Substitutions in a nanobody designed against a STAS-like domain-containing protein

The target is a STAS-like domain-containing protein: MAHVIKTVVLPDGALASRKNAIPYRQEILQILSENSDGLVNIDLKGVKTISGSFADECIGVLVMQIGFENLIKRIKLINGSQNVVRSIADAINIRKLEMSSQI

The starting nanobody, numbered sequentially along its chain: QVQLQESGGGLVQAGGSLRLSCAASGSISRIEEMDWDRQAPGKQRELVATIFWIGITFYADSVKGRFTISRDNAKNTVYLQMNSLKPEDTAVYYCNARQQIGPDTFADYWGQGTQVTVSS

Co-folded model of the target and the binder:
């Protein structure tokens, strides 16, 4: 049963700072850890552009912390442009590949 | 070196449904994204839906809630399920694949298009 626990709203504008991404990743992770099921919506409505560094720190790193399959099942991107969604998808894929190639 | 073959277009009454298919063949490794675009007569080509390799999707506002993009990796085929069709959906629908061919280099491939006609 896929119910939305909470919506995390990313800041308006051009998101570029890896440091500024950390509080959002921590909020997402805390919600997921406090709830054993359900979805977190990530609202991209105000996001004009997003750097690879921000996308990685905010979302990509979660692959390493909760795993790819759990991340895909537990988060939903809403209201984003194609380019913003692509940047986040790329960040997830990069981390998924790093996890697979652990030597 | 990727070939895309679209199918599933046709004539349908408003409110009806169609399912488009786009089969990919050739050197298909490292395709990271597949899109459906459409172009109506006298209008600009517009993006309809995207599926990224990891399964994340995107939809244009005009089709959100009515169209669903999906993928069958075993058949290397992407689908567009179109429900609640309107005359405004009448267009030639094109499949696109975006393949990573270098660290920051991509190639785009297009199908020939399939006509969708929605009568009132």
């Amino acid at each position: 049963m896929a119910h939305v626990i909470k919506t995390v709203v990313l800041p308006d504008g051009a998101l570029a700072s890896r440091k500024n991404a950390i509080p959002y990743r921590q909020e997402i992770l805390q919600i997921l850890s406090e709830n054993s099921d359900g979805l977190v919506n990530i609202d991209l409505k105000g996001v004009k552009t997003i750097s690879g560094s921000f996308a990685d720190e905010c979302i990509g790193v979660l692959v390493m912390q909760i795993g790819f399959e759990n991340l895909i099942k537990r988060i939903k991107l809403i209201n984003g442009s194609q380019n913003v969604v692509r940047s986040i998808a790329d960040a997830i894929n990069i981390r998924k590949l790093e996890m697979s190639s652990q030597i | 070196q990727v070939q895309l073959q679209e199918s599933g277009g046709g004539l349908v009454q408003a409110g009806g449904s169609l399912r488009l298919s786009c089969a990919a063949s050739g050197s298909i490794s490292r395709i990271e994204e597949m899109d459906w675009d459409r172009q109506a007569p006298g209008k600009q080509r517009e993006l309809v839906a995207t599926i990224f390799w990891i399964g994340i999707t995107f939809y244009a506002d005009s089709v959100k809630g009515r169209f669903t993009i999906s993928r069958d990796n075993a058949k290397n085929t992407v689908y567009l399920q179109m429900n609640s069709l309107k005359p405004e959906d009448t267009a030639v629908y094109y499949c696109n694949a975006r393949q990573q061919i270098g660290p920051d280099t991509f190639a785009d491939y297009w199908g020939q298009g399939t006509q969708v006609t929605v009568s009132s």

All structures and binding outcomes here are computed, and none has been measured.

Round 1 changes the binder's I to T at position 28, R to N at 30, F to K at 52 and T to I at 105. The complex is likely far looser than with the starting design, which remains the incumbent. Of these residues only F52, in CDR2, has steady contacts beforehand, lying against the target's helical V85, R86 and A89. The variant cannot be placed reliably, but I suspect the lysine, which would bring positive charge toward target R86.

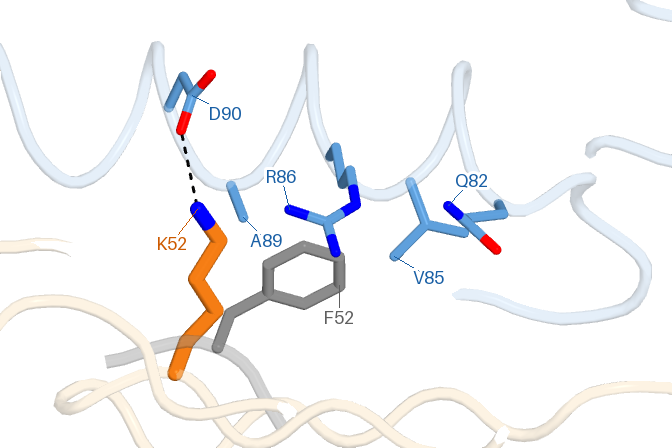
F to K at position 52, with the old side chain gray, the new one orange and target residues, including V85, R86 and A89, blue. These views use one predicted model apiece and draw its polar contacts as dashes; some don't hold up in repeat predictions, and the text doesn't count them.

Round 2 makes E to K at position 33, F to H at 52, I to T at 54 and R to L at 98. Interaction is predicted to be strongly disfavored. In the incumbent, binder E33 hydrogen-bonds to target Q82 and forms a salt bridge with target R86. Reversing its charge could outweigh any relief from removing binder R98, which sits near that same arginine, though the variant has no dependable structure to check.

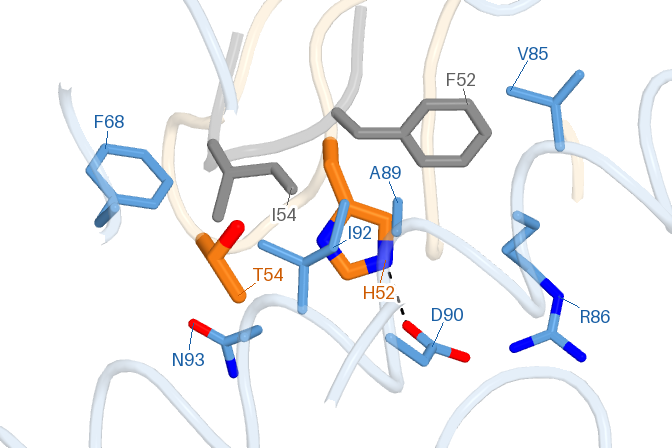
F to H at position 52 and I to T at 54, with target F68, R86, A89 and I92.

Round 3 combines E to G at position 33, I to T at 54 and F to Y at 58. The computed effect on binding is very unfavorable, and the binding mode becomes uncertain. Binder I54 normally rests against target F68, A89, I92 and N93, a mostly nonpolar patch that threonine should suit less well. Glycine also forfeits the salt bridge, so I cannot apportion the loss.

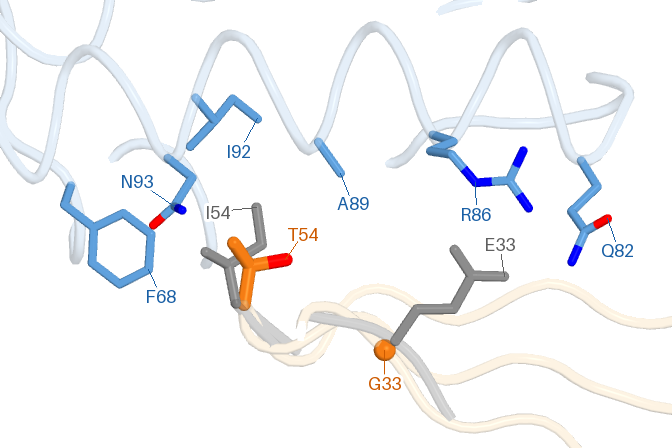
I to T at position 54 and E to G at 33, laid onto the incumbent's pose, with target F68, Q82, R86 and I92.

Round 4 swaps E to D at position 33, I to P at 54, I to L at 56 and F to Y at 106. This is expected to leave a weaker binder. The incumbent's I56 meets target I72, L77 and A89, while its F106 has no steady contact. Aspartate keeps the charge with less reach, and proline may distort CDR2, but without a settled pose these are guesses.

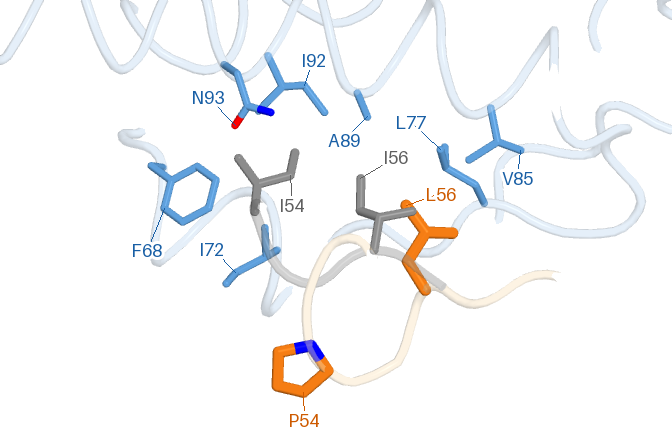
I to L at position 56 and I to P at 54, with target F68, I72, L77 and A89.

Round 5 brings D to L at position 35, F to D at 52 and I to V at 56. My read of the prediction is a large loss in affinity. Binder D35 only grazes target Q82, so the likelier cost is putting a carboxylate where the phenyl ring covered target V85 and A89. No reliable complex emerges to confirm that.

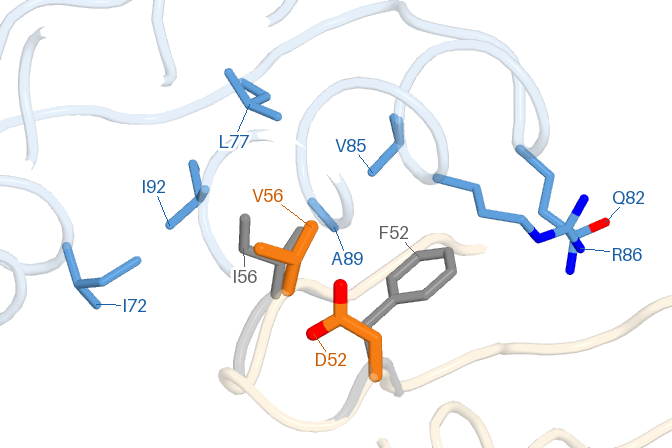
F to D at position 52 and I to V at 56, laid onto the incumbent's pose, with target I72, L77, V85 and A89.

Round 6 changes only F to L at position 52. The modelled complex is likely much looser than the incumbent's, and its geometry is uncertain. Hydrophobicity alone is apparently insufficient here. A flat ring may cover target V85, A89 and the aliphatic stem of R86 in a way that branched leucine cannot.

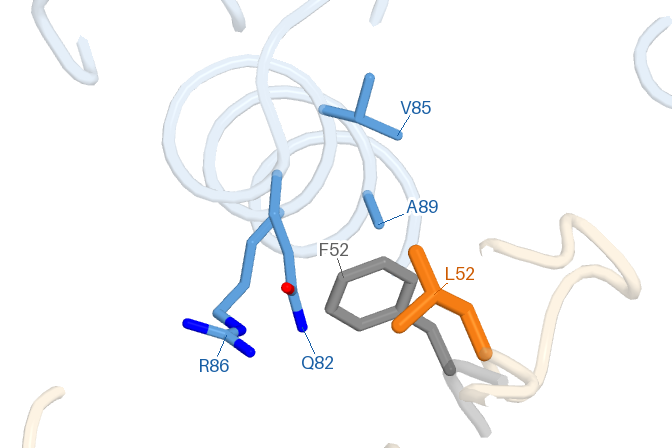
F to L at position 52, with target Q82, V85, R86 and A89.

Round 7 is I to G at position 54. Under this variant, interaction is predicted to be disfavored, with no clear binding mode. Glycine offers no side chain to target F68, A89, I92 and N93, and may also loosen the loop. The penalty is smaller than for leucine at binder position 52.

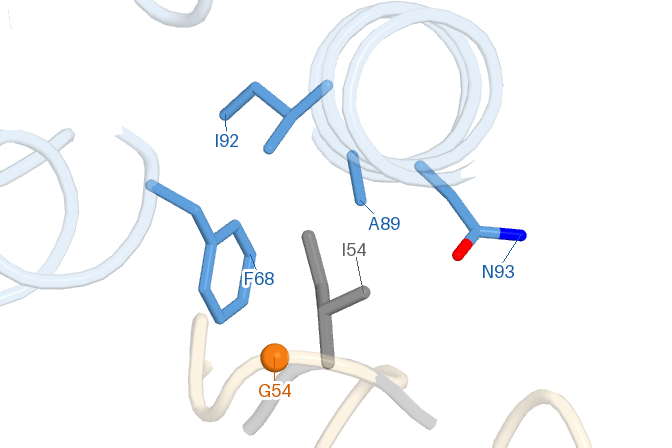
I to G at position 54, with target F68, A89, I92 and N93.

Round 8 is F to R at position 52. The predicted effect is strongly unfavorable for binding. The variant cannot be positioned with confidence, but arginine would plausibly both lose the ring's fit over target V85 and A89 and repel target R86.

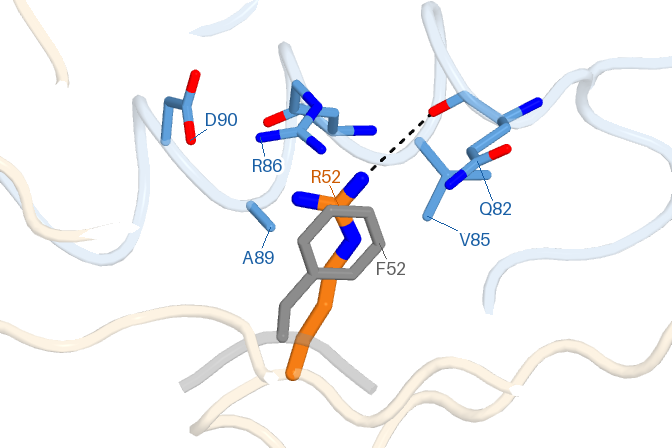
F to R at position 52, with target V85, R86, A89 and D90.

Round 9 swaps W to I at position 53. This is expected to make a much stronger binder, and it becomes the incumbent. The tryptophan has no steady contact, and isoleucine only brushes target N93, so the contacts do not explain so large a gain. Perhaps a smaller residue lets its binder neighbors, F52 and I54, seat more easily.

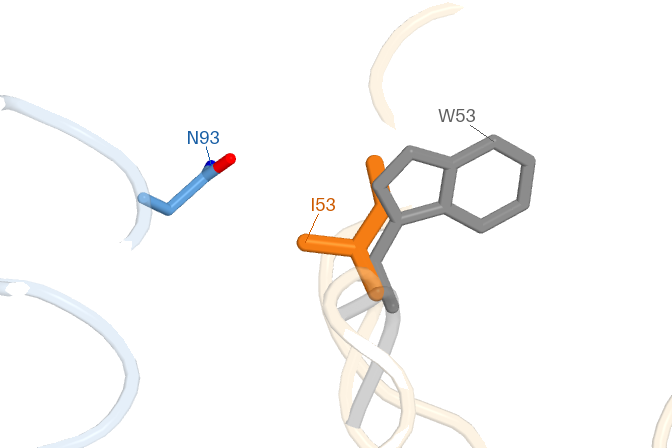
W to I at position 53, with target N93.

Round 10 makes D to Y at position 35, I to R at 53 and R to Y at 98. I read the prediction as a large drop in affinity, so the I53 design stays. Its D35 and I53 lightly touch target Q82 and N93 respectively, and its R98 now leans on target R86 despite their like charges. The tyrosines might crowd the interface, though there is no trustworthy pose to show it.

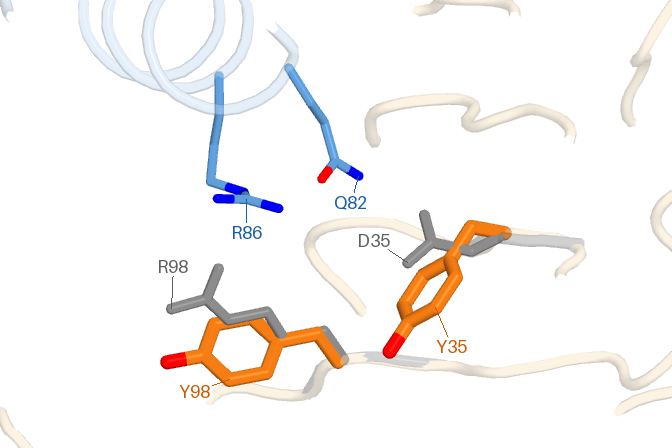
R to Y at position 98 and D to Y at 35, laid onto the incumbent's pose, with target Q82 and R86.

Round 11 changes E to Y at position 33, T to H at 50 and R to N at 98. The complex is predicted to be far looser, and its arrangement is unresolved. Binder E33 and T50 both hydrogen-bond to target Q82 in the incumbent. Bulkier rings probably disrupt that geometry, and tyrosine cannot replace the salt bridge to target R86.

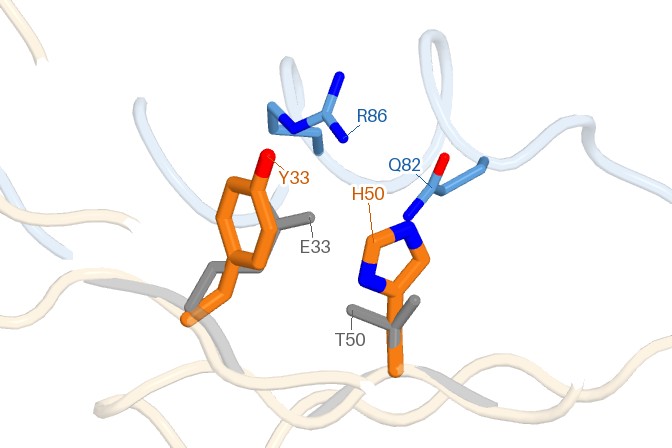
E to Y at position 33 and T to H at 50, laid onto the incumbent's pose, with target Q82 and R86.

Round 12 combines E to S at position 33, F to I at 52, F to I at 58 and R to E at 98. Interaction is computed to be heavily disfavored, with no convincing pose. Glutamate near target R86 looks complementary, but the binder also gives up its existing salt bridge, the F52 ring, and the F58 ring that lies on target S81 and Q82. Those losses could mask any benefit.

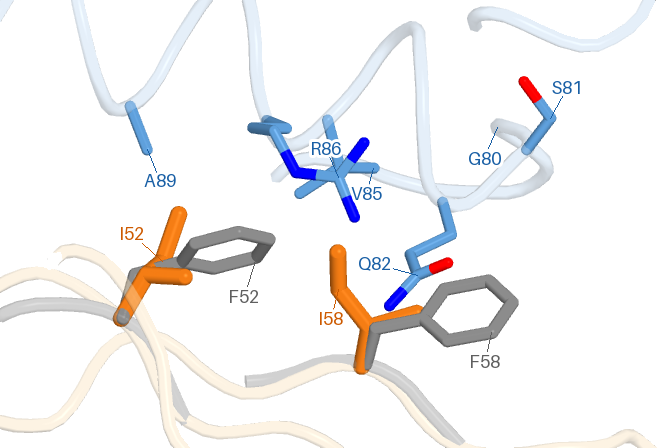
F to I at positions 58 and 52, laid onto the incumbent's pose, with target S81, Q82, V85 and R86.

Round 13 brings R to Q at position 30, D to S at 35, T to D at 50 and F to Q at 52. The modelled effect is unfavorable for binding. Binder D50 merely grazes target Q82, where threonine made a hydrogen bond, and binder Q52 keeps target R86 and A89 but loses V85. Either change could contribute. Neither Q30 nor S35 of the binder has a steady contact.

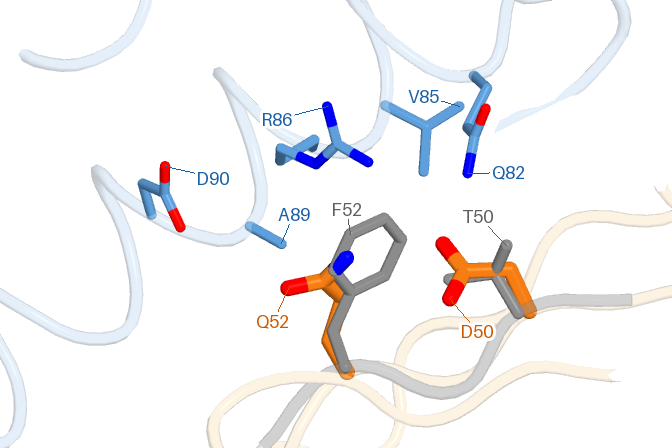
F to Q at position 52 and T to D at 50, with target Q82, V85, R86 and A89.

Round 14 swaps I to V at positions 53 and 54, I to F at 56 and F to Y at 58. The result is predicted to be a stronger binder, and all four substitutions enter the incumbent. The valines and tyrosine keep their predecessors' partners. Binder position 56, touching target I72 and L77 beforehand, now also reaches A89 and I92. Broader nonpolar coverage is a reasonable explanation, although it is not tested alone.

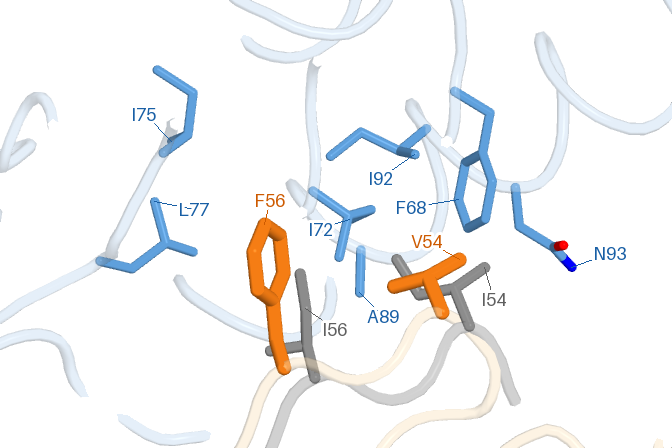
I to F at position 56 and I to V at 54, with target F68, I72, L77, A89 and I92.

Round 15 makes E to F at position 32, F to I at 56 and Y to F at 58. My read is a gain in predicted affinity, and this becomes the incumbent. Binder E32 sat near the like-charged target D90, whereas F32 lies against target D90, N93, I94 and L97. The restored I56 contacts only target L77 and A89, and the restored F58 keeps target S81 and Q82. Elsewhere, binder R98 comes to rest on target R86, and binder E33 nears target D90. Trading repulsion for packing at position 32 is my preferred explanation, but the reversions prevent a clean attribution.

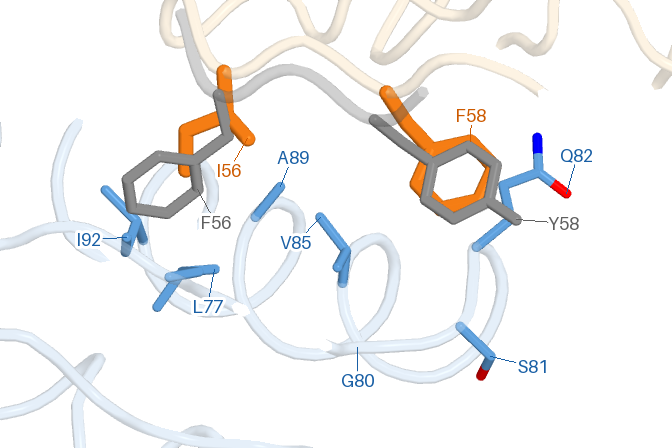
F to I at position 56 and Y to F at 58, with target L77, S81, Q82 and A89.

Round 16 is R to G at position 30. The complex is predicted to be far looser, so arginine stays. Binder R30, without a steady contact earlier on, lies against target L97 in this incumbent. Glycine loses that contact, and binder F32 also loses target N93, I94 and L97. I infer that arginine helps hold CDR1 against the helix, or that glycine makes the loop too flexible.

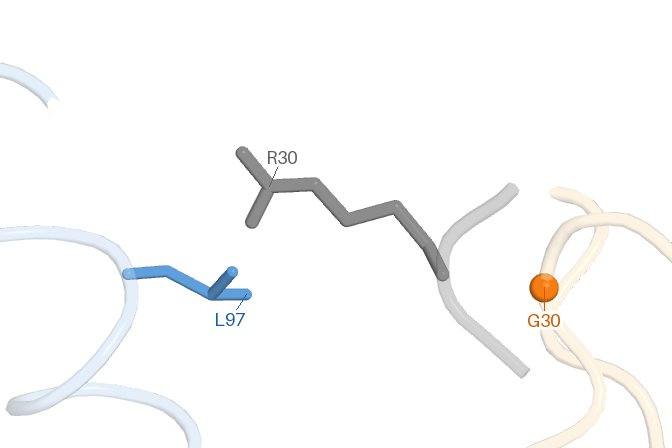
R to G at position 30, with target L97.

Round 17 changes R to L at position 30, F to W at 52, V to H at 53 and V to D at 54. Interaction is expected to be strongly disfavored, and the binder has no well-defined placement. The incumbent's V53 touches target N93, and its V54 sits among target F68, I72, A89, I92 and N93. Burying aspartate there should be costly, and tryptophan may be too large at 52, though neither is isolated.

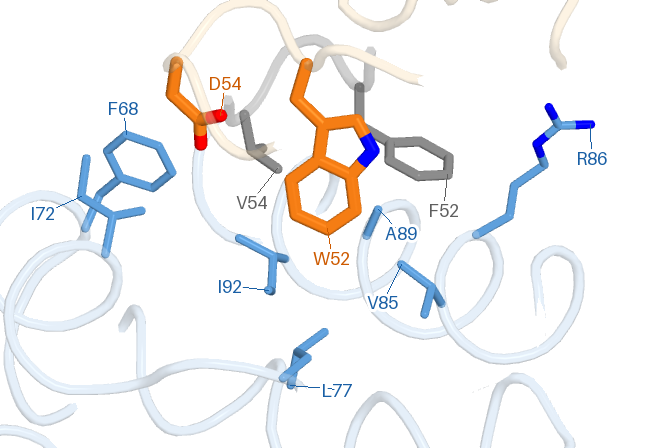
F to W at position 52 and V to D at 54, with target F68, I72, V85, A89 and I92.

The best design overall is the one from round 15, predicted to bind far better than the start. It carries E to F at position 32, W to V at 53 and I to V at 54.

Its sequence is: QVQLQESGGGLVQAGGSLRLSCAASGSISRIFEMDWDRQAPGKQRELVATIFVVGITFYADSVKGRFTISRDNAKNTVYLQMNSLKPEDTAVYYCNARQQIGPDTFADYWGQGTQVTVSS

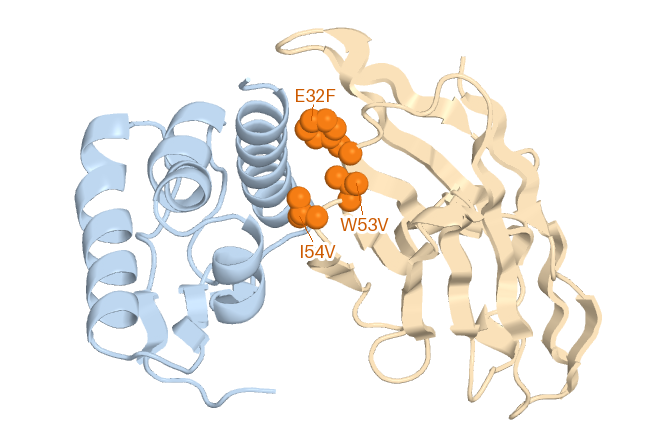
The whole final complex, with the target pale blue, the binder pale orange and side chains that differ from the start as orange spheres.

The predictions favor a binder that covers the target's helical face from Q82 to L97 with nonpolar side chains around a few polar anchors. In CDR2, that means phenylalanine at 52 over target V85, R86 and A89, a compact aliphatic residue at 53, and valine or isoleucine at 54 against target F68 and I92. Position 56 accommodates isoleucine or phenylalanine, and 58 phenylalanine or tyrosine. In CDR1, the favored arrangement is F32 along target D90 to L97, supported by binder R30.

The polar anchors are binder T50, hydrogen-bonded to target Q82, and binder E33 and R98, which form salt bridges with target R86 and D90 respectively in the final model, though none is varied alone. The predictions argue against replacing the binder's F52, keeping tryptophan at 53 or putting glycine at 30 or 54. More tentatively, they also disfavor polar residues at 54, an acid at 32 and loss of the glutamate at 33.